# Fitting a nanobody to a MoaD/ThiS family protein

This site poses a mixed chemical problem: a binder must cover exposed nonpolar side chains on the target's strands while accommodating charges on the nearby loops and helix. The target is a MoaD/ThiS family protein from a Candidatus Lokiarchaeota archaeon.

Target sequence: MIMKVEILYFADFKDITGKDREFLELKENTVEGLTSEILSKYNPLKNLIWDEEIKKLKGNISIVINDKLITDKNKGETELIDGDKVAFLLPFAGG

Starting nanobody: QVQLVESGGGLVQAGGSLRLSCAASGFISGNNITWWYRQAPGKEREWVAAINGSGSDTWYADSVKGRFTISRDNAKNTVYLQMNSLKPEDTAVYYCNVLDLLSKDREGVYWGQGTQVTVSA

All structures and changes in binding here are computed, and none is measured. Numbering runs sequentially along each chain, without an antibody scheme. Each variant is built on the running best, initially the starting nanobody, and only replacements predicted to improve it carry forward.

## CDR3 and the aromatic contacts of CDR1 and CDR2

Bearing G108→P, the binder is predicted to bind less strongly. This CDR3 glycine only grazes target F10, and the proline variant has no reliable placement. Proline restricts the backbone, so it may exclude a loop shape that glycine allows.

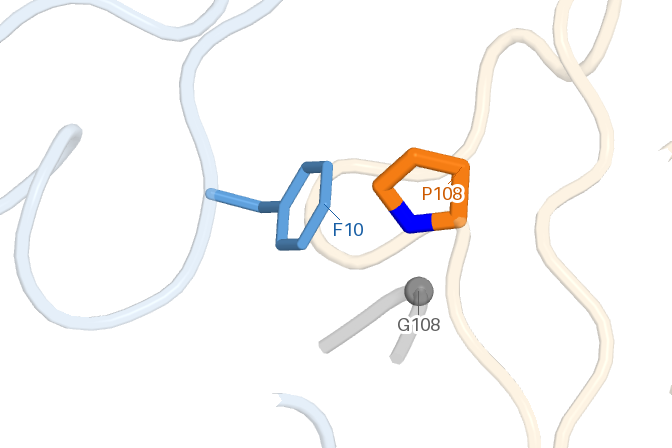
G108→P beside target F10, with the old side chain gray, the new one orange and target residues blue. Dashes in these pictures mark polar contacts in a single prediction; the description keeps to bonds found in a majority of the models.

The computed verdict on L101→G is weaker binding. The CDR3 leucine rests against target V64 and D67. Glycine has no side chain to cover that surface, which may be why the binder's position becomes uncertain.

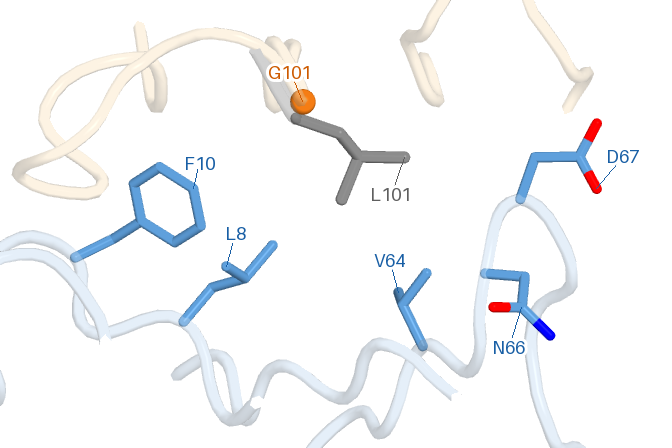
L101→G laid onto the earlier design's pose, near target V64 and D67.

The W59→R variant is classed as lowering predicted affinity. In CDR2, the tryptophan lies across target K68, L69 and T71 and hydrogen-bonds to the L69 backbone. Arginine yields no dependable complex, plausibly because it gives up the broad ring and brings positive charge near a lysine.

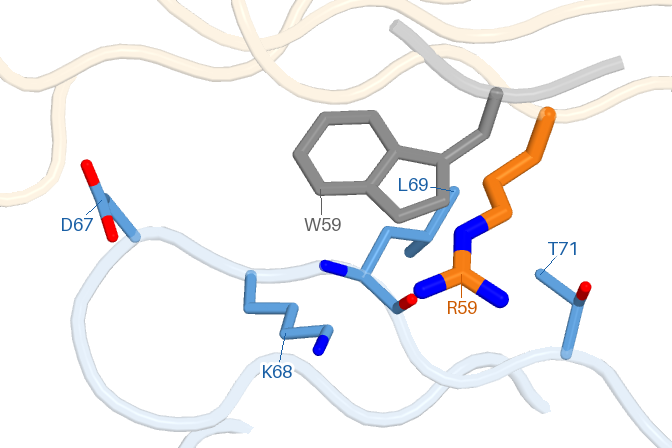
W59→R with target K68, L69 and T71.

Under G108→N, the interface is expected to weaken. Glycine's light touch on target F10 gives way to an unresolved binding mode. Since asparagine and proline both do worse, glycine's small size or backbone freedom probably matters.

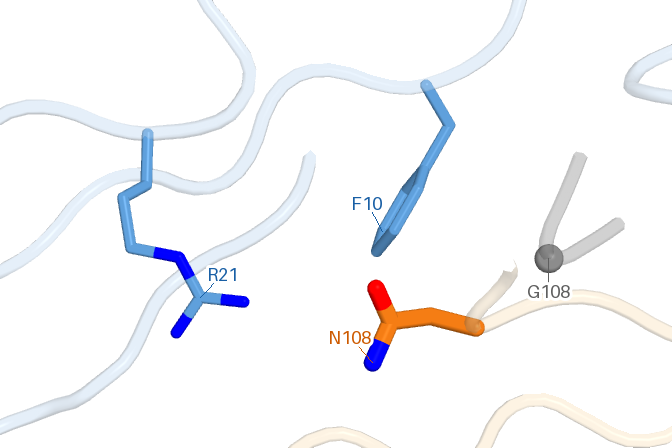
G108→N near target F10 and R21.

Versus the running best, R106→E is predicted to give a far weaker binder. This CDR3 arginine hydrogen-bonds through its backbone to target K14. Glutamate could do likewise, yet the variant cannot be placed with confidence. That contact does not explain the loss, though repulsion from target D15 might.

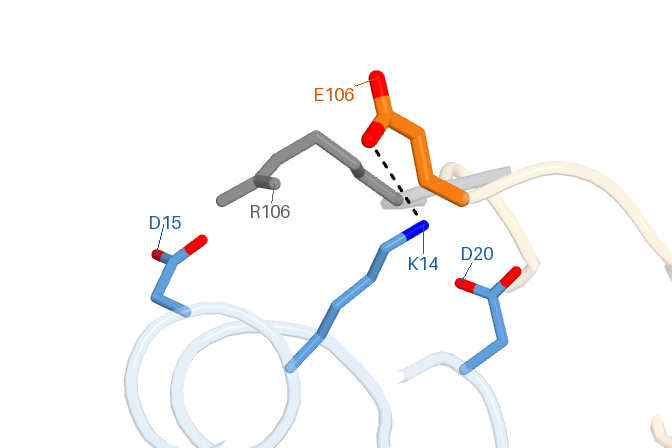
R106→E with target K14, D15 and D20.

With W35→Y, the binder is modelled as binding far less strongly. The CDR1 tryptophan spans target V64, L69 and L89, and no convincing arrangement emerges with tyrosine. A smaller ring tipped with a hydroxyl seems a poor cover for this nonpolar patch.

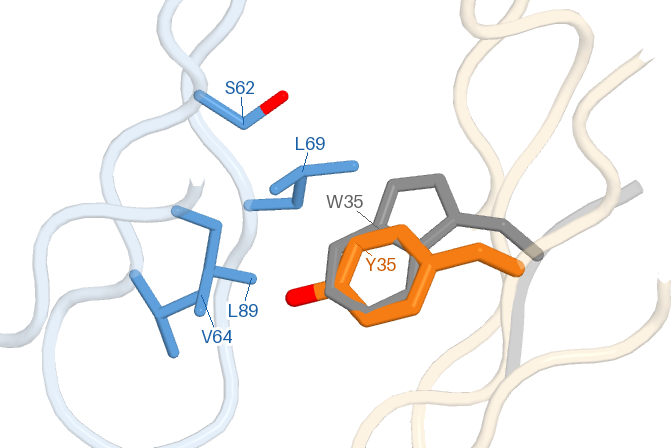
W35→Y with target V64, L69 and L89.

## The flanks of CDR3 and the edge of CDR1

For N97→R, the predicted verdict is improved binding. At the base of CDR3, asparagine makes no lasting target contact, whereas arginine just reaches target L89 and L90. Binder D57 also gains packing against target K68. The longer reach may help, although the new contacts at 97 are faint. R97 joins the running best.

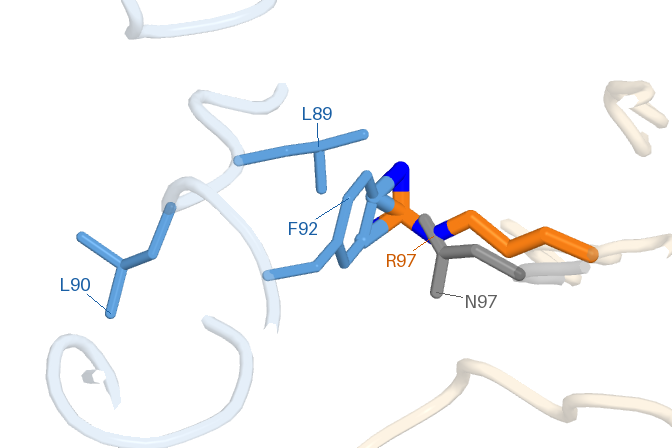
N97→R beside target L89, L90 and F92.

The V109→R variant falls among those with sharply reduced predicted affinity. This CDR3 valine meets target F10 in the starting design but has no consistent contact in the running best. The arginine variant's placement is unreliable, so contacts leave the loss unexplained.

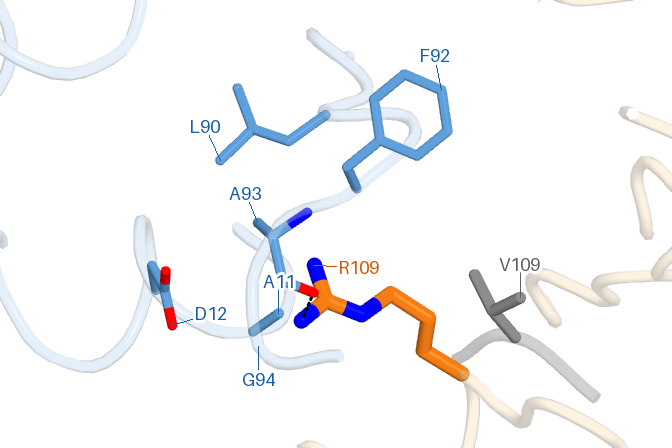
V109→R near target D12, L90 and F92.

Under I33→A, the modelled interface becomes much weaker. The CDR1 isoleucine sits against target V64 and D67, and with alanine no clear binding mode appears. A lone methyl group probably leaves that space underfilled.

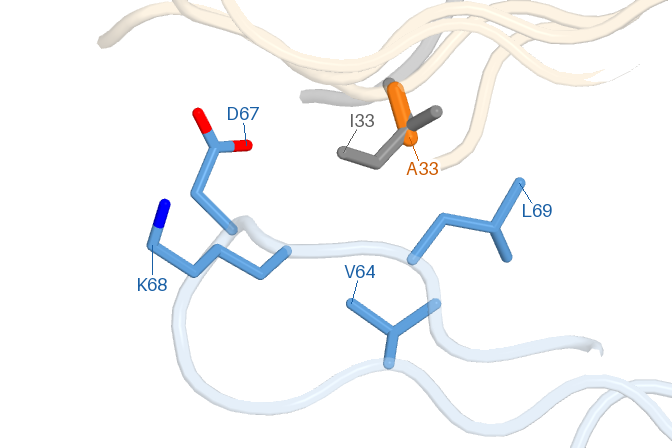
I33→A with target V64, D67, K68 and L69.

Compared with the running best, G108→W is expected to bind far more weakly. Glycine skims target F10, but tryptophan produces no trustworthy complex. As with proline and asparagine, the loop may lack the room or backbone geometry for it, despite the aromatic neighbor.

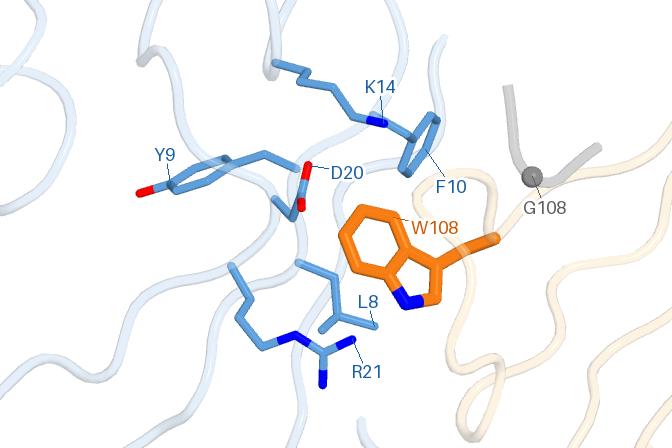
G108→W among target L8, F10, K14 and R21.

## Around target V64, D67 and K68

Carrying I33→L, the binder is predicted to bind more strongly. Leucine keeps the contacts with target V64 and D67. Elsewhere, binder Y37 and W111 regain packing on target P91, and binder L101 trades target V64 for D67. Moving the side chain's branch point may let the whole binder settle better. L33 is kept alongside R97.

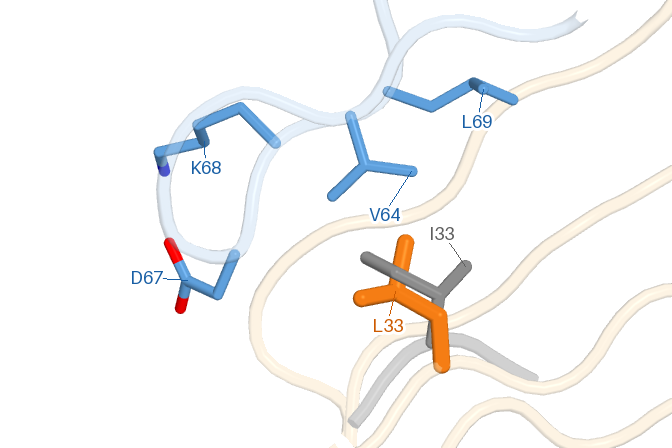
I33→L with target V64, D67, K68 and L69.

The computed verdict on L33→H is much poorer binding. Leucine's fit against target V64 and D67 gives way to an uncertain complex. Taken with alanine, the polar histidine ring suggests that this position needs both aliphatic character and enough bulk.

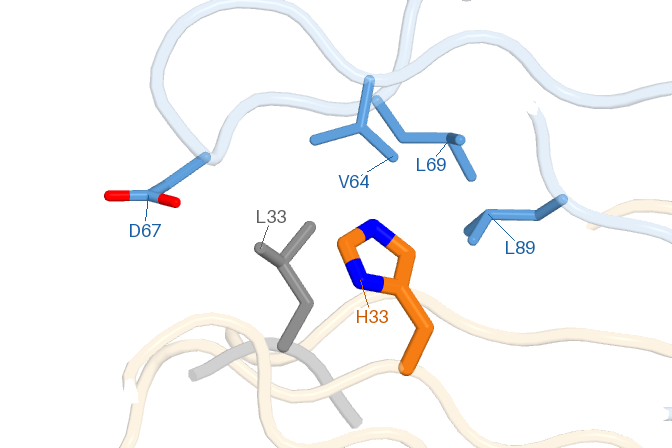
L33→H near target V64, D67, L69 and L89.

The L101→F variant is classed as strongly reducing predicted affinity. Leucine touches target D67, while phenylalanine meets target L8, V64 and N66 instead, and binder D57 loses its packing against target K68. The ring may nudge the binder out of register: reaching more residues need not mean a better fit.

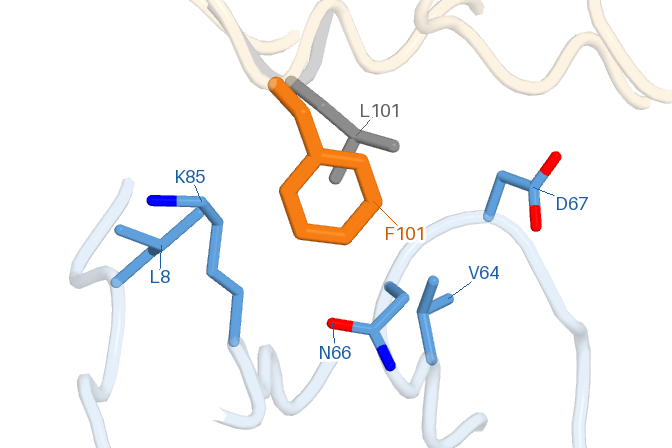
L101→F with target L8, V64, N66 and D67.

Under L101→R, the interface is expected to weaken greatly. Arginine could in principle pair with target D67, where leucine rests, but no credible arrangement results. With glycine and phenylalanine also doing worse, a medium-sized aliphatic side chain appears to suit this spot.

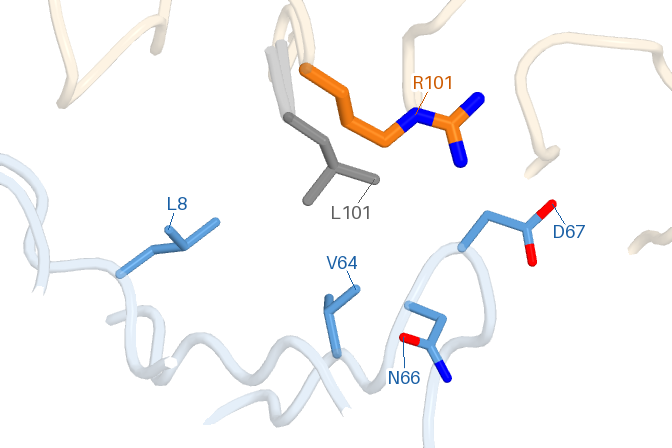
L101→R laid onto the earlier design's pose, near target V64, N66 and D67.

Against the running best, D57→K is predicted to be much the weaker binder. The CDR2 aspartate lies near the like charge of target D67, but packs against target K68 and forms a salt bridge with it. Lysine leaves the binder's placement in doubt, presumably because it turns that attraction into repulsion.

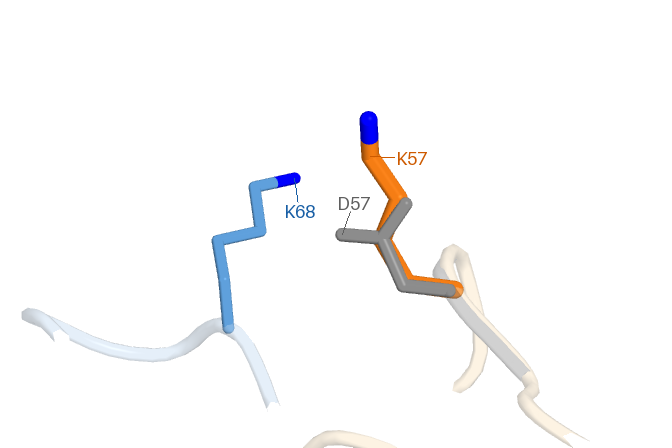
D57→K laid onto the earlier design's pose, beside target K68.

## The base and middle of CDR3

Bearing R97→N, the binder is predicted to bind far less strongly. In the running best, arginine now lies against target L89 and hydrogen-bonds to the backbone of target L90. Restoring asparagine leaves no well-defined complex, supporting the inference that reach matters here.

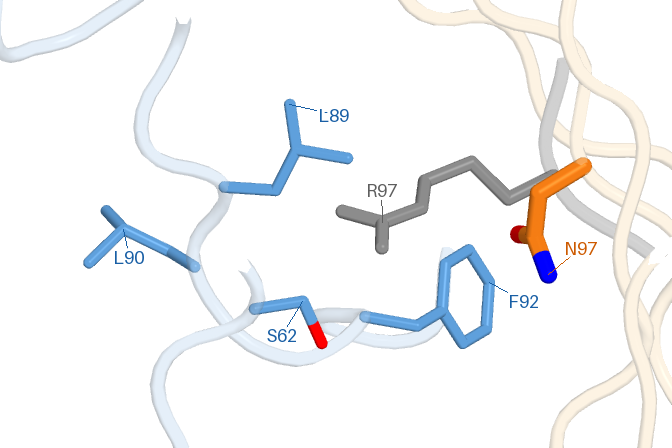
R97→N with target S62, L89, L90 and F92.

For L102→D, the modelled verdict is improved binding. Leucine has no persistent target contact, whereas aspartate brushes target K85. Binder R106 also comes near the like charge of target K14. Attraction to K85 may contribute, but so faint a contact does not settle the cause. D102 is kept.

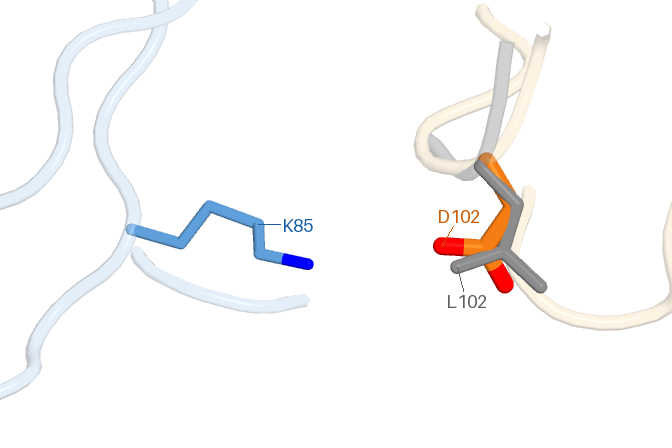
L102→D beside target K85.

## What this surface wants from a binder

The overall best design combines I33→L, N97→R and L102→D. It is predicted to bind far better than the starting nanobody, with a confidently modelled interface.

Final nanobody: QVQLVESGGGLVQAGGSLRLSCAASGFISGNNLTWWYRQAPGKEREWVAAINGSGSDTWYADSVKGRFTISRDNAKNTVYLQMNSLKPEDTAVYYCRVLDLDSKDREGVYWGQGTQVTVSA

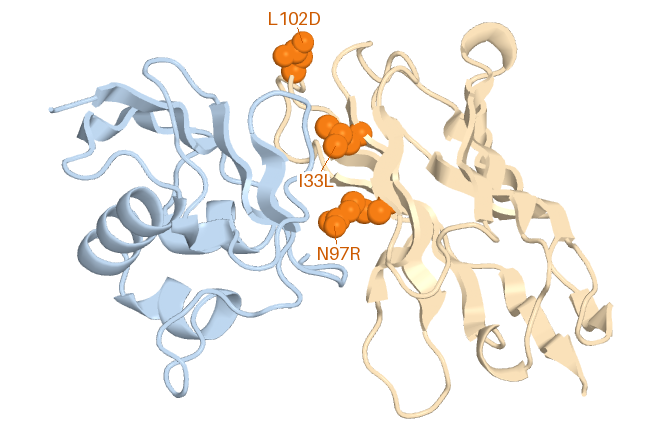
The final complex, with the target pale blue, the binder pale orange and side chains that differ from the start as orange spheres.

The predictions favor a closely fitted nonpolar center. Binder W35 covers target V64, L69 and L89, binder W59 lies along target K68, L69 and T71, and leucine is the preferred side chain among those tried at binder positions 33 and 101. Binder L99 and framework residues Y37, W47 and W111 extend the contact, though no variant tests them.

Around that center, the predictions favor specific charges on the binder: R97 reaching the target L90 backbone, D57 paired with target K68, D102 near target K85, and R106, which forms a salt bridge with target D15 in the final model. They also favor keeping binder G108 and V109. They argue against reversing the charge at binder positions 57 or 106, giving up the tryptophans at 35 or 59, and putting very small, ring-shaped or polar side chains at 33 and 101.